Designing a nanobody against Cas2

The target is the CRISPR-associated endoribonuclease Cas2 from Thermoprotei, possibly a single domain of it: MYLVIYDISDDPLRTKVAAFLKSKGLTRIQYSAFVGKLTSSQLRDVVAGVKLLTRGRDSERLNVQVFPITESQYEQRTVIGKTYGEEDVVVT

The starting nanobody, numbered sequentially rather than by an antibody scheme: QVQLVESGGGLVQAGGSLRLSCAASGRTFFILLMGWFRQAPGKERESVAAITVANGRPHYADSVKGRFTISRDNSKNTVYLQMNSLKPEDTAVYYCAAGRDYTPNRGSPNNYWGQGTQVTVSS

Every structure and verdict here comes from computation, not from measured binding.

What happens if the binder's CDR1 takes R27->H/F29->S/F30->W/L33->I? Result: the predicted effect is negative. Neither the start nor this variant has a reliable placement on the target, so contacts cannot explain the difference.

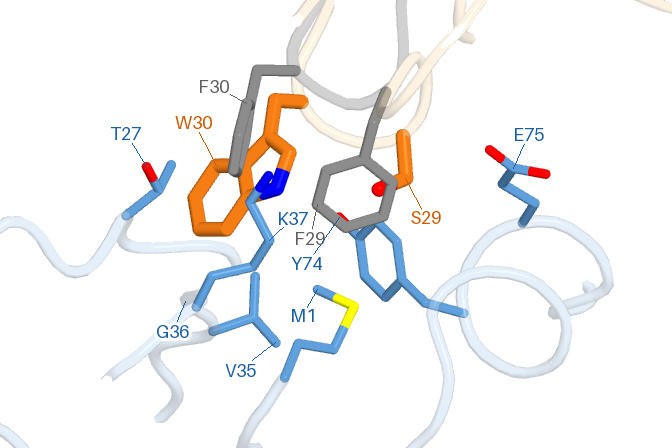
Binder F29->S/F30->W with target M1, T27, K37 and Y74; in close-ups, old side chains are gray, new ones orange and target residues blue. In every panel, a dashed line is a polar contact in that particular model; the description keeps to bonds found in a majority of the models.

How does A54->R/N105->T fare, adding positive charge to CDR2 and a branched side chain to CDR3? Result: the pair is predicted to be deleterious. The binding mode remains uncertain, and the start is kept.

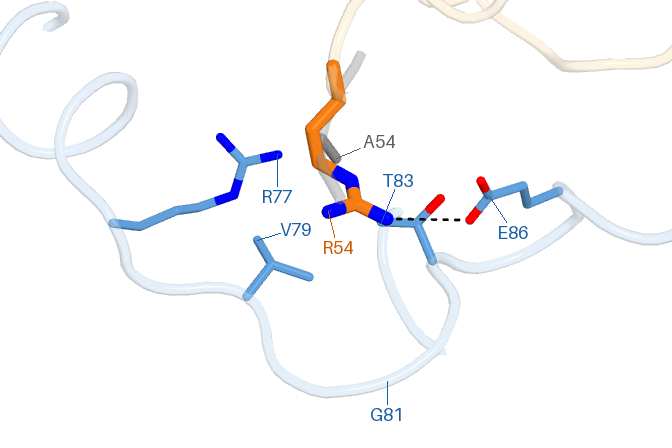
Binder A54->R with target R77, V79, T83 and E86.

What about the opposite charge at 54 and a lysine in CDR3, A54->D/T103->K? Result: by the model, this variant is less likely to bind than the start. Again there are no dependable contacts to interpret.

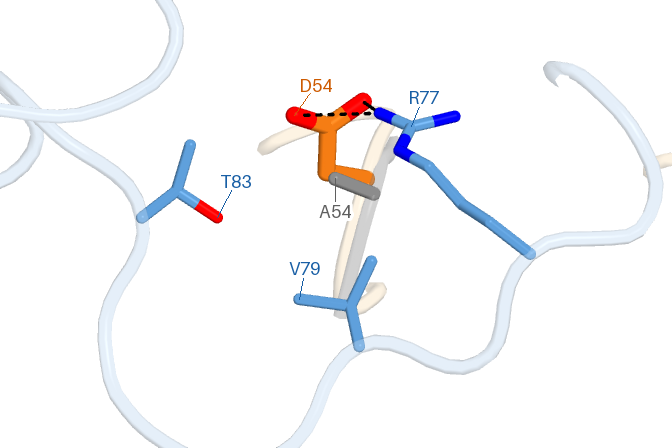
Binder A54->D with target R77, V79 and T83.

What does F29->L/L32->K/L33->F/R57->D do, reshaping CDR1 and reversing a CDR2 charge? Result: it is predicted to be harmful. The complex stays poorly defined, leaving the cause unknown.

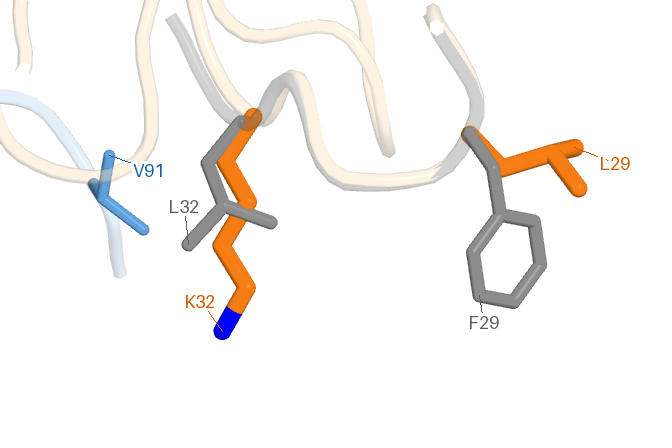
Binder F29->L/L32->K with target V91, the old binder superimposed on the new pose.

Suppose CDR2 gains a tyrosine and CDR3 loses one, with R57->Y/Y102->Q? Result: the model makes binding less likely. No trustworthy interface emerges, and the start remains the current lead.

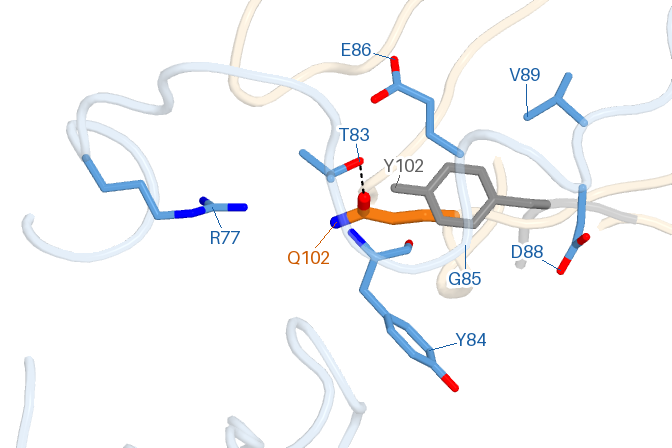
Binder Y102->Q with target T83, Y84, G85, E86 and V89.

What comes of leucines in CDR1 and CDR3, R27->L/P104->L? Result: the pair is predicted to be beneficial and becomes the current lead. The nanobody now settles on the target, although neither leucine holds a consistent contact, so the contacts do not explain the gain. Replacing proline frees a backbone NH for hydrogen bonding, which may matter, but neither mutation is tested alone.

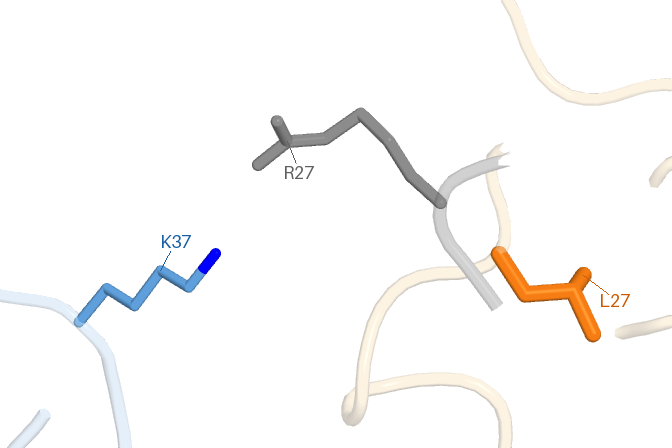
Binder R27->L with target K37.

How does this lead respond to A54->T/Y102->H? Result: the predicted effect is strongly negative. Binder A54 only grazes target R77, V79 and T83, whereas Y102 in CDR3 rests against the target loop at G85, E86, D88 and V89. The variant has no reliable placement. A smaller, more polar histidine may cover that loop poorly, though the threonine could also contribute.

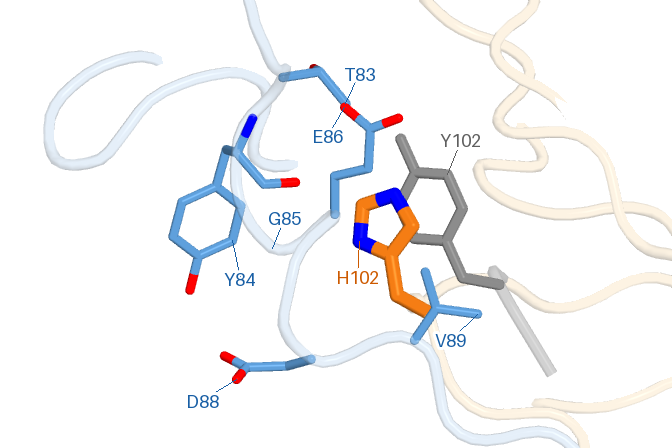
Binder Y102->H with target G85, E86, D88 and V89.

What if two side chains are removed, with L33->G/T52->G? Result: this variant is far less likely to bind, by the model. In the lead, CDR1's L33 touches target V89, and CDR2's T52 hydrogen-bonds to target E86. Glycine can supply neither side-chain interaction and makes loops more flexible, which may be why the docking becomes uncertain.

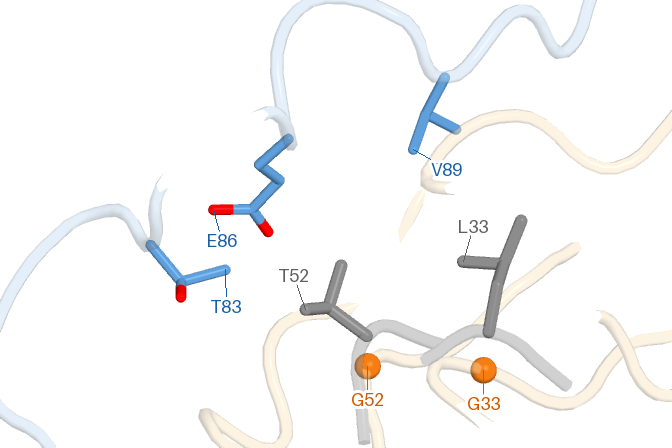
Binder L33->G/T52->G with target T83, E86 and V89, the variant overlaid on the earlier pose.

Where does N55->R/R57->K in CDR2 take us? Result: it is predicted to be very harmful. The lead's N55 touches target V79 and hydrogen-bonds to E86 and the G81 backbone, while its R57 lies against target K82 and forms a salt bridge with E86. The variant adds positive charge yet has no dependable placement, suggesting that charge near E86 is not enough without suitable geometry.

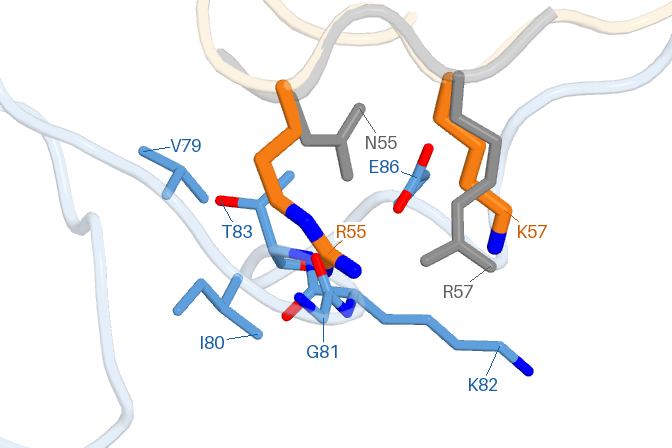
Binder N55->R/R57->K with target V79, G81, K82 and E86, the variant overlaid on the earlier pose.

And F30->M/A54->R/N55->R/R100->L, which reaches all three CDRs? Result: the set is predicted to be helpful, and all four mutations are carried forward. The pose shifts. Binder F30 only brushed the target, but M30 nestles against target M1 and Y74. R54 makes firmer contact with target V79 and T83 than alanine did, R55 trades the asparagine's hydrogen bonds for a salt bridge to E86, and L100 reaches target T27, where arginine had no lasting partner.

Elsewhere, binder F29 moves from target M1, G36 and K37 to E75, and framework F37 meets target V91 and T92. Both new arginines appeared earlier in losing variants, so their value seems to depend on the surrounding sequence.

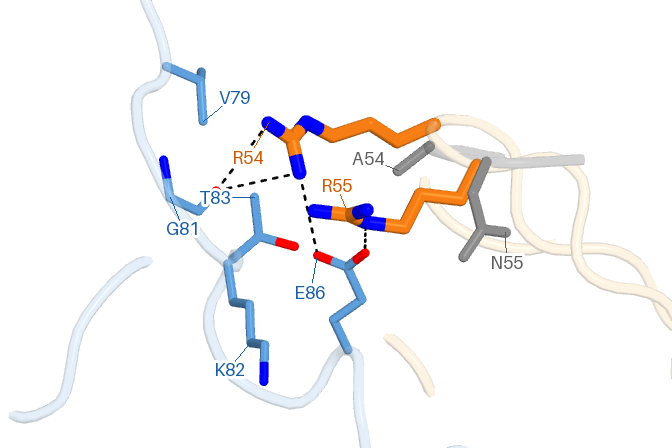
Binder A54->R/N55->R with target V79, G81, T83 and E86, the old binder superimposed on the new pose.

What follows from L27->R/R57->Y/D101->T/Y102->F? Result: the predicted effect is heavily negative, and no clear binding mode survives. In the lead, L27 sits against target K37 and E71, while R57 and D101 make only glancing contacts. Binder Y102 lines target Y84 to E86 and V89, pairs its backbone with V90 and hydrogen-bonds to T83. Phenylalanine keeps the ring but lacks the hydroxyl, one possible cost among four changes.

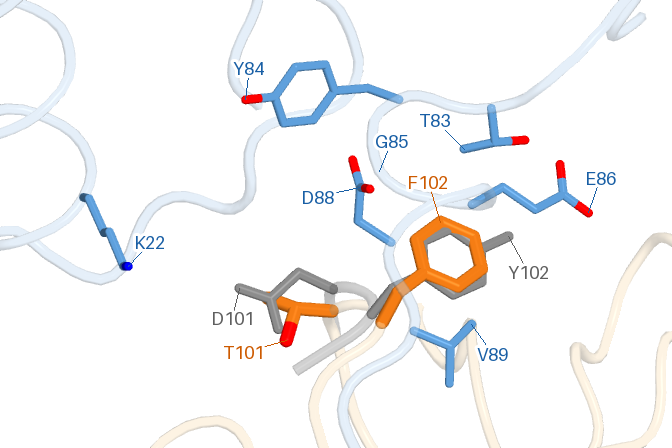
Binder D101->T/Y102->F with target K22, T83, Y84, E86 and V89.

How do the larger side chains of L33->W/P109->K fare? Result: they are predicted to be severely deleterious, leaving the placement uncertain. Tryptophan may be too bulky where binder L33 meets target V89. In CDR3, P109 skims target K22 and G25, so a lysine there could also bring like charges together.

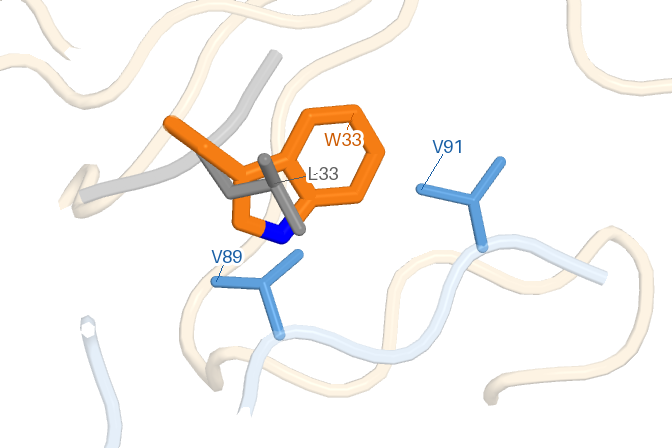
Binder L33->W with target V89 and V91.

What is the effect of F29->Y/T52->D/R54->I/L104->F? Result: binding becomes much less likely in the model, which cannot place this variant reliably. The lead's F29 lies on the target helix at E71, Y74 and E75, T52 grazes target V89, R54 meets V79 and T83, and L104 makes backbone hydrogen bonds to V90 and T92. Adding an acid and removing an arginine could make CDR2 a poorer partner for target E86, but the cause is not isolated.

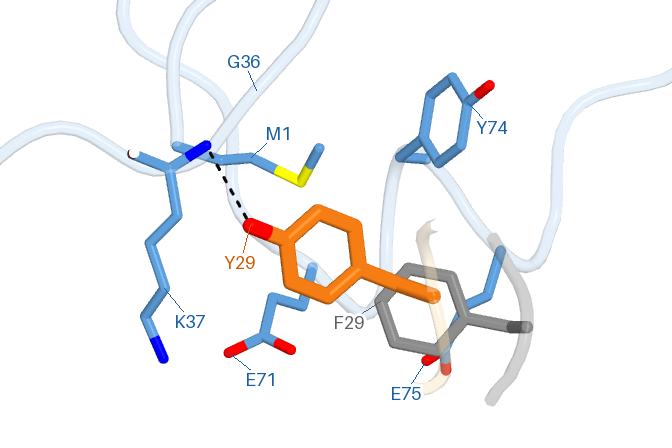
Binder F29->Y with target E71, Y74 and E75.

What about L27->R/R54->E/R57->K/S108->N? Result: the variant is predicted to be harmful. Binder R27 keeps the leucine's contacts with target K37 and E71, K57 loses a faint contact with E86, and N108 just reaches K22. E54 hydrogen-bonds to target T83 but puts negative charge beside E86, a plausible penalty. Binder Y102 also loses its hydrogen bond to T83, and new contacts from D101 and P109 to target K22 evidently do not compensate.

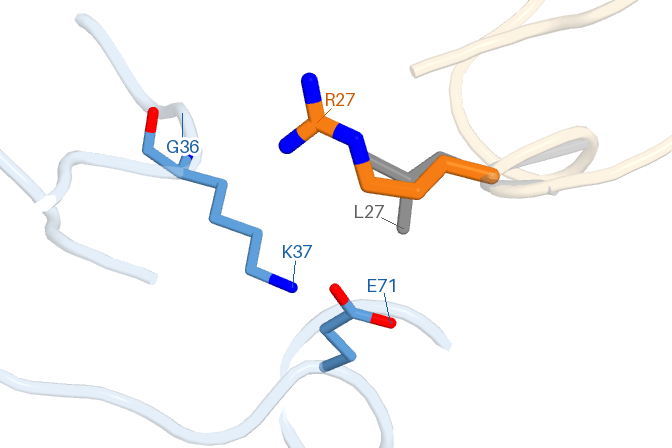
Binder L27->R with target G36, K37 and E71.

How does L32->Q/A50->W compare with the current lead? Result: the predicted effect is positive, and both mutations are kept. Position 32 has no lasting contact before or after. In CDR2, A50 hardly reached target V91, whereas W50 covers V89 and V91. Burying these valines under a broad ring is the likelier source of the gain, though it is not tested alone. Binder L104 gains contact with target V91 and N110 with T27, while binder F37, H59 and T103 lose touch with target T92, V89 and V90, respectively.

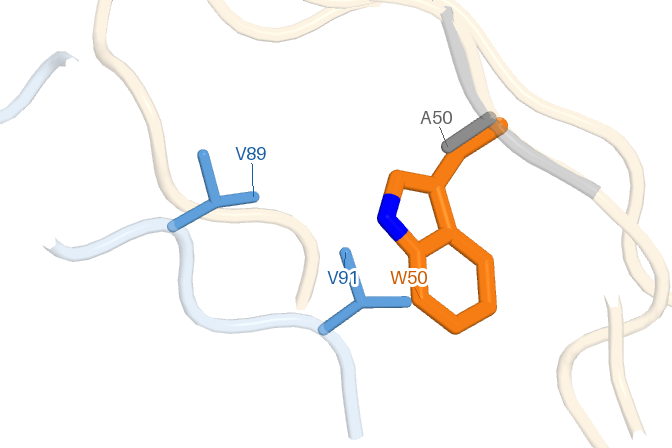
Binder A50->W with target V89 and V91.

What if we now make L27->R/M30->F/W50->A/R54->E? Result: this is predicted to be highly deleterious, with no dependable pose. The mutations replace the residues touching target K37 and E71, M1, and the two valines. They also reverse the charge of binder R54, which in this lead hydrogen-bonds to the target's G81 backbone and forms a salt bridge with E86. The damage may well be cumulative.

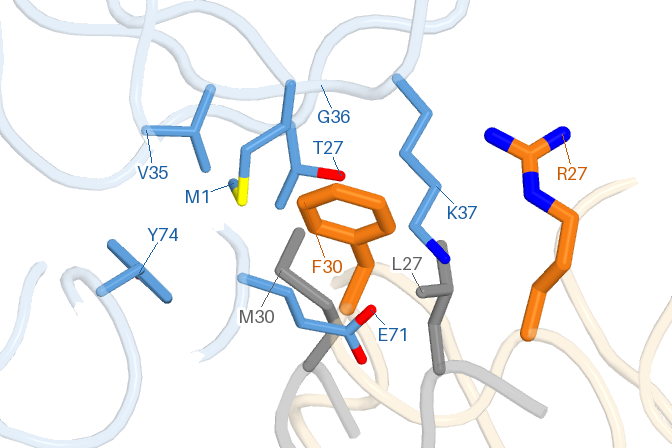
Binder L27->R/M30->F with target M1, K37, E71 and Y74.

What does G99->A/S108->D do in CDR3? Result: by the model, the variant is more likely to bind, and it becomes the current lead. Position 99 stays out of contact, though alanine may stiffen the loop. Binder S108 only brushed target K22, but D108 forms a salt bridge with it, suggesting that an acid suits this helix lysine. Binder P109 also closes on K22, and T103 regains target V90.

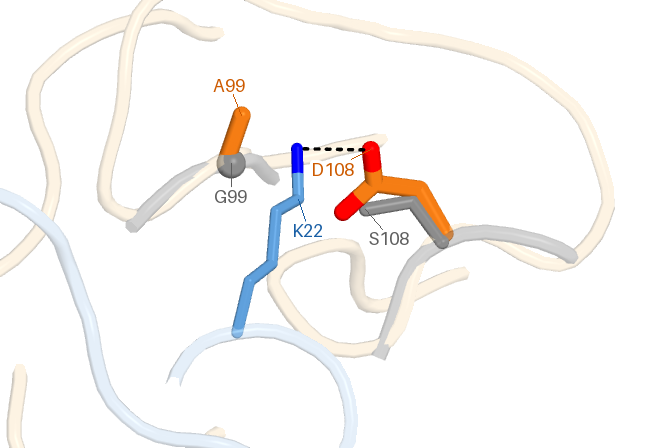
Binder G99->A/S108->D with target K22.

How does L33->G/W50->D/P109->L/N110->L fare? Result: the predicted effect is sharply negative, and the placement becomes unreliable. Glycine and aspartate strip away the hydrophobic cover that binder L33 and W50 give target V89 and V91. P109, which rests on target K22, is replaced, and leucine cannot reproduce the side-chain hydrogen bonding available to N110, which links to target T27 and the L26 backbone. Any of these could contribute.

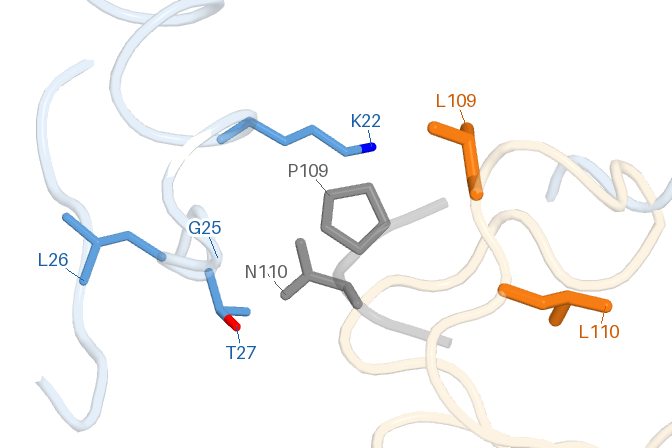
Binder P109->L/N110->L with target K22, L26 and T27, the variant overlaid on the earlier pose.

What happens with L27->K/F29->Y in CDR1? Result: the pair is predicted to be deleterious. Binder Y29 keeps the phenylalanine's contacts with target E71, Y74 and E75 and adds a hydrogen bond to E71. K27 gains a salt bridge to E71 but sits near target K37. Repulsion and the cost of shedding water may outweigh the new bonds, whereas leucine lies beside both charges without either penalty.

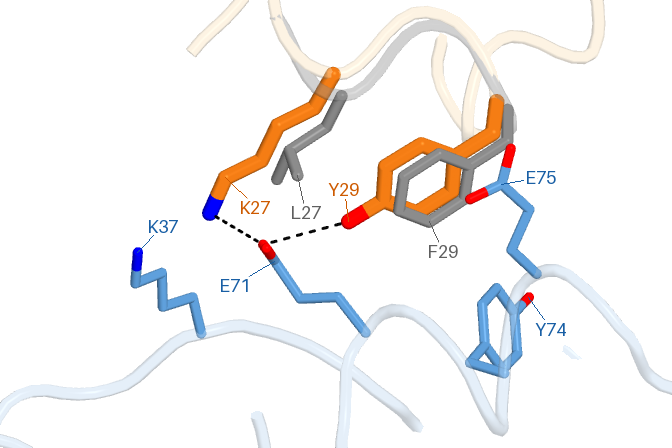
Binder L27->K/F29->Y with target K37, E71, Y74 and E75.

The best design overall is therefore the lead reached with G99->A/S108->D: QVQLVESGGGLVQAGGSLRLSCAASGLTFMIQLMGWFRQAPGKERESVAWITVRRGRPHYADSVKGRFTISRDNSKNTVYLQMNSLKPEDTAVYYCAAALDYTLNRGDPNNYWGQGTQVTVSS

It carries R27->L/F30->M/L32->Q/A50->W/A54->R/N55->R/G99->A/R100->L/P104->L/S108->D. It is predicted to be far more likely to bind than the start, with moderate confidence in the modelled interface.

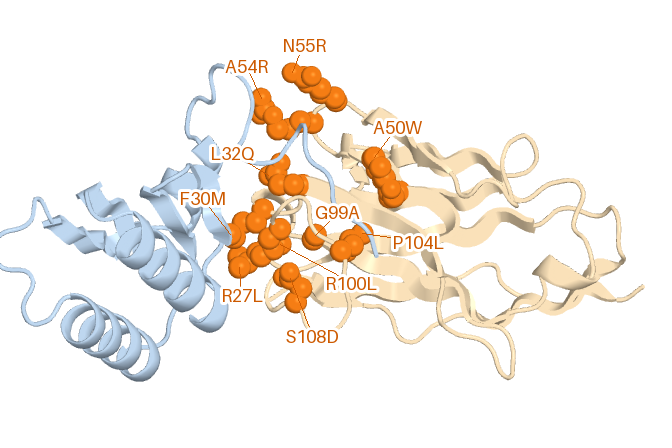
The whole final complex, with the target pale blue, the binder pale orange and side chains that differ from the start as orange spheres.

So what does this target want? Since mutations always came in groups, individual preferences are inferences. Along the target's C-terminal stretch, the predictions favor hydrophobic cover for V89 and V91, from binder L33, F37, W50 and L104, and backbone pairing with V90 and T92, from binder 102 and 104. They favor tyrosine at binder 102, lying along the target loop and hydrogen-bonding to T83.

They also favor complementary charges: binder arginines at 54 and 55 facing target E86, supported by R57 at its backbone, and aspartates at 101 and 108 facing target K22. Binder L100 and N110 give target T27 nonpolar contact and hydrogen bonds. In CDR1, uncharged L27, F29 and M30 suit the patch formed by target M1, K37, E71, Y74 and E75.

The predictions disfavor variants that put an acid at binder 54, a positive charge at 27, glycine or tryptophan at 33, or a small or charged residue in place of W50, as well as those that replace Y102.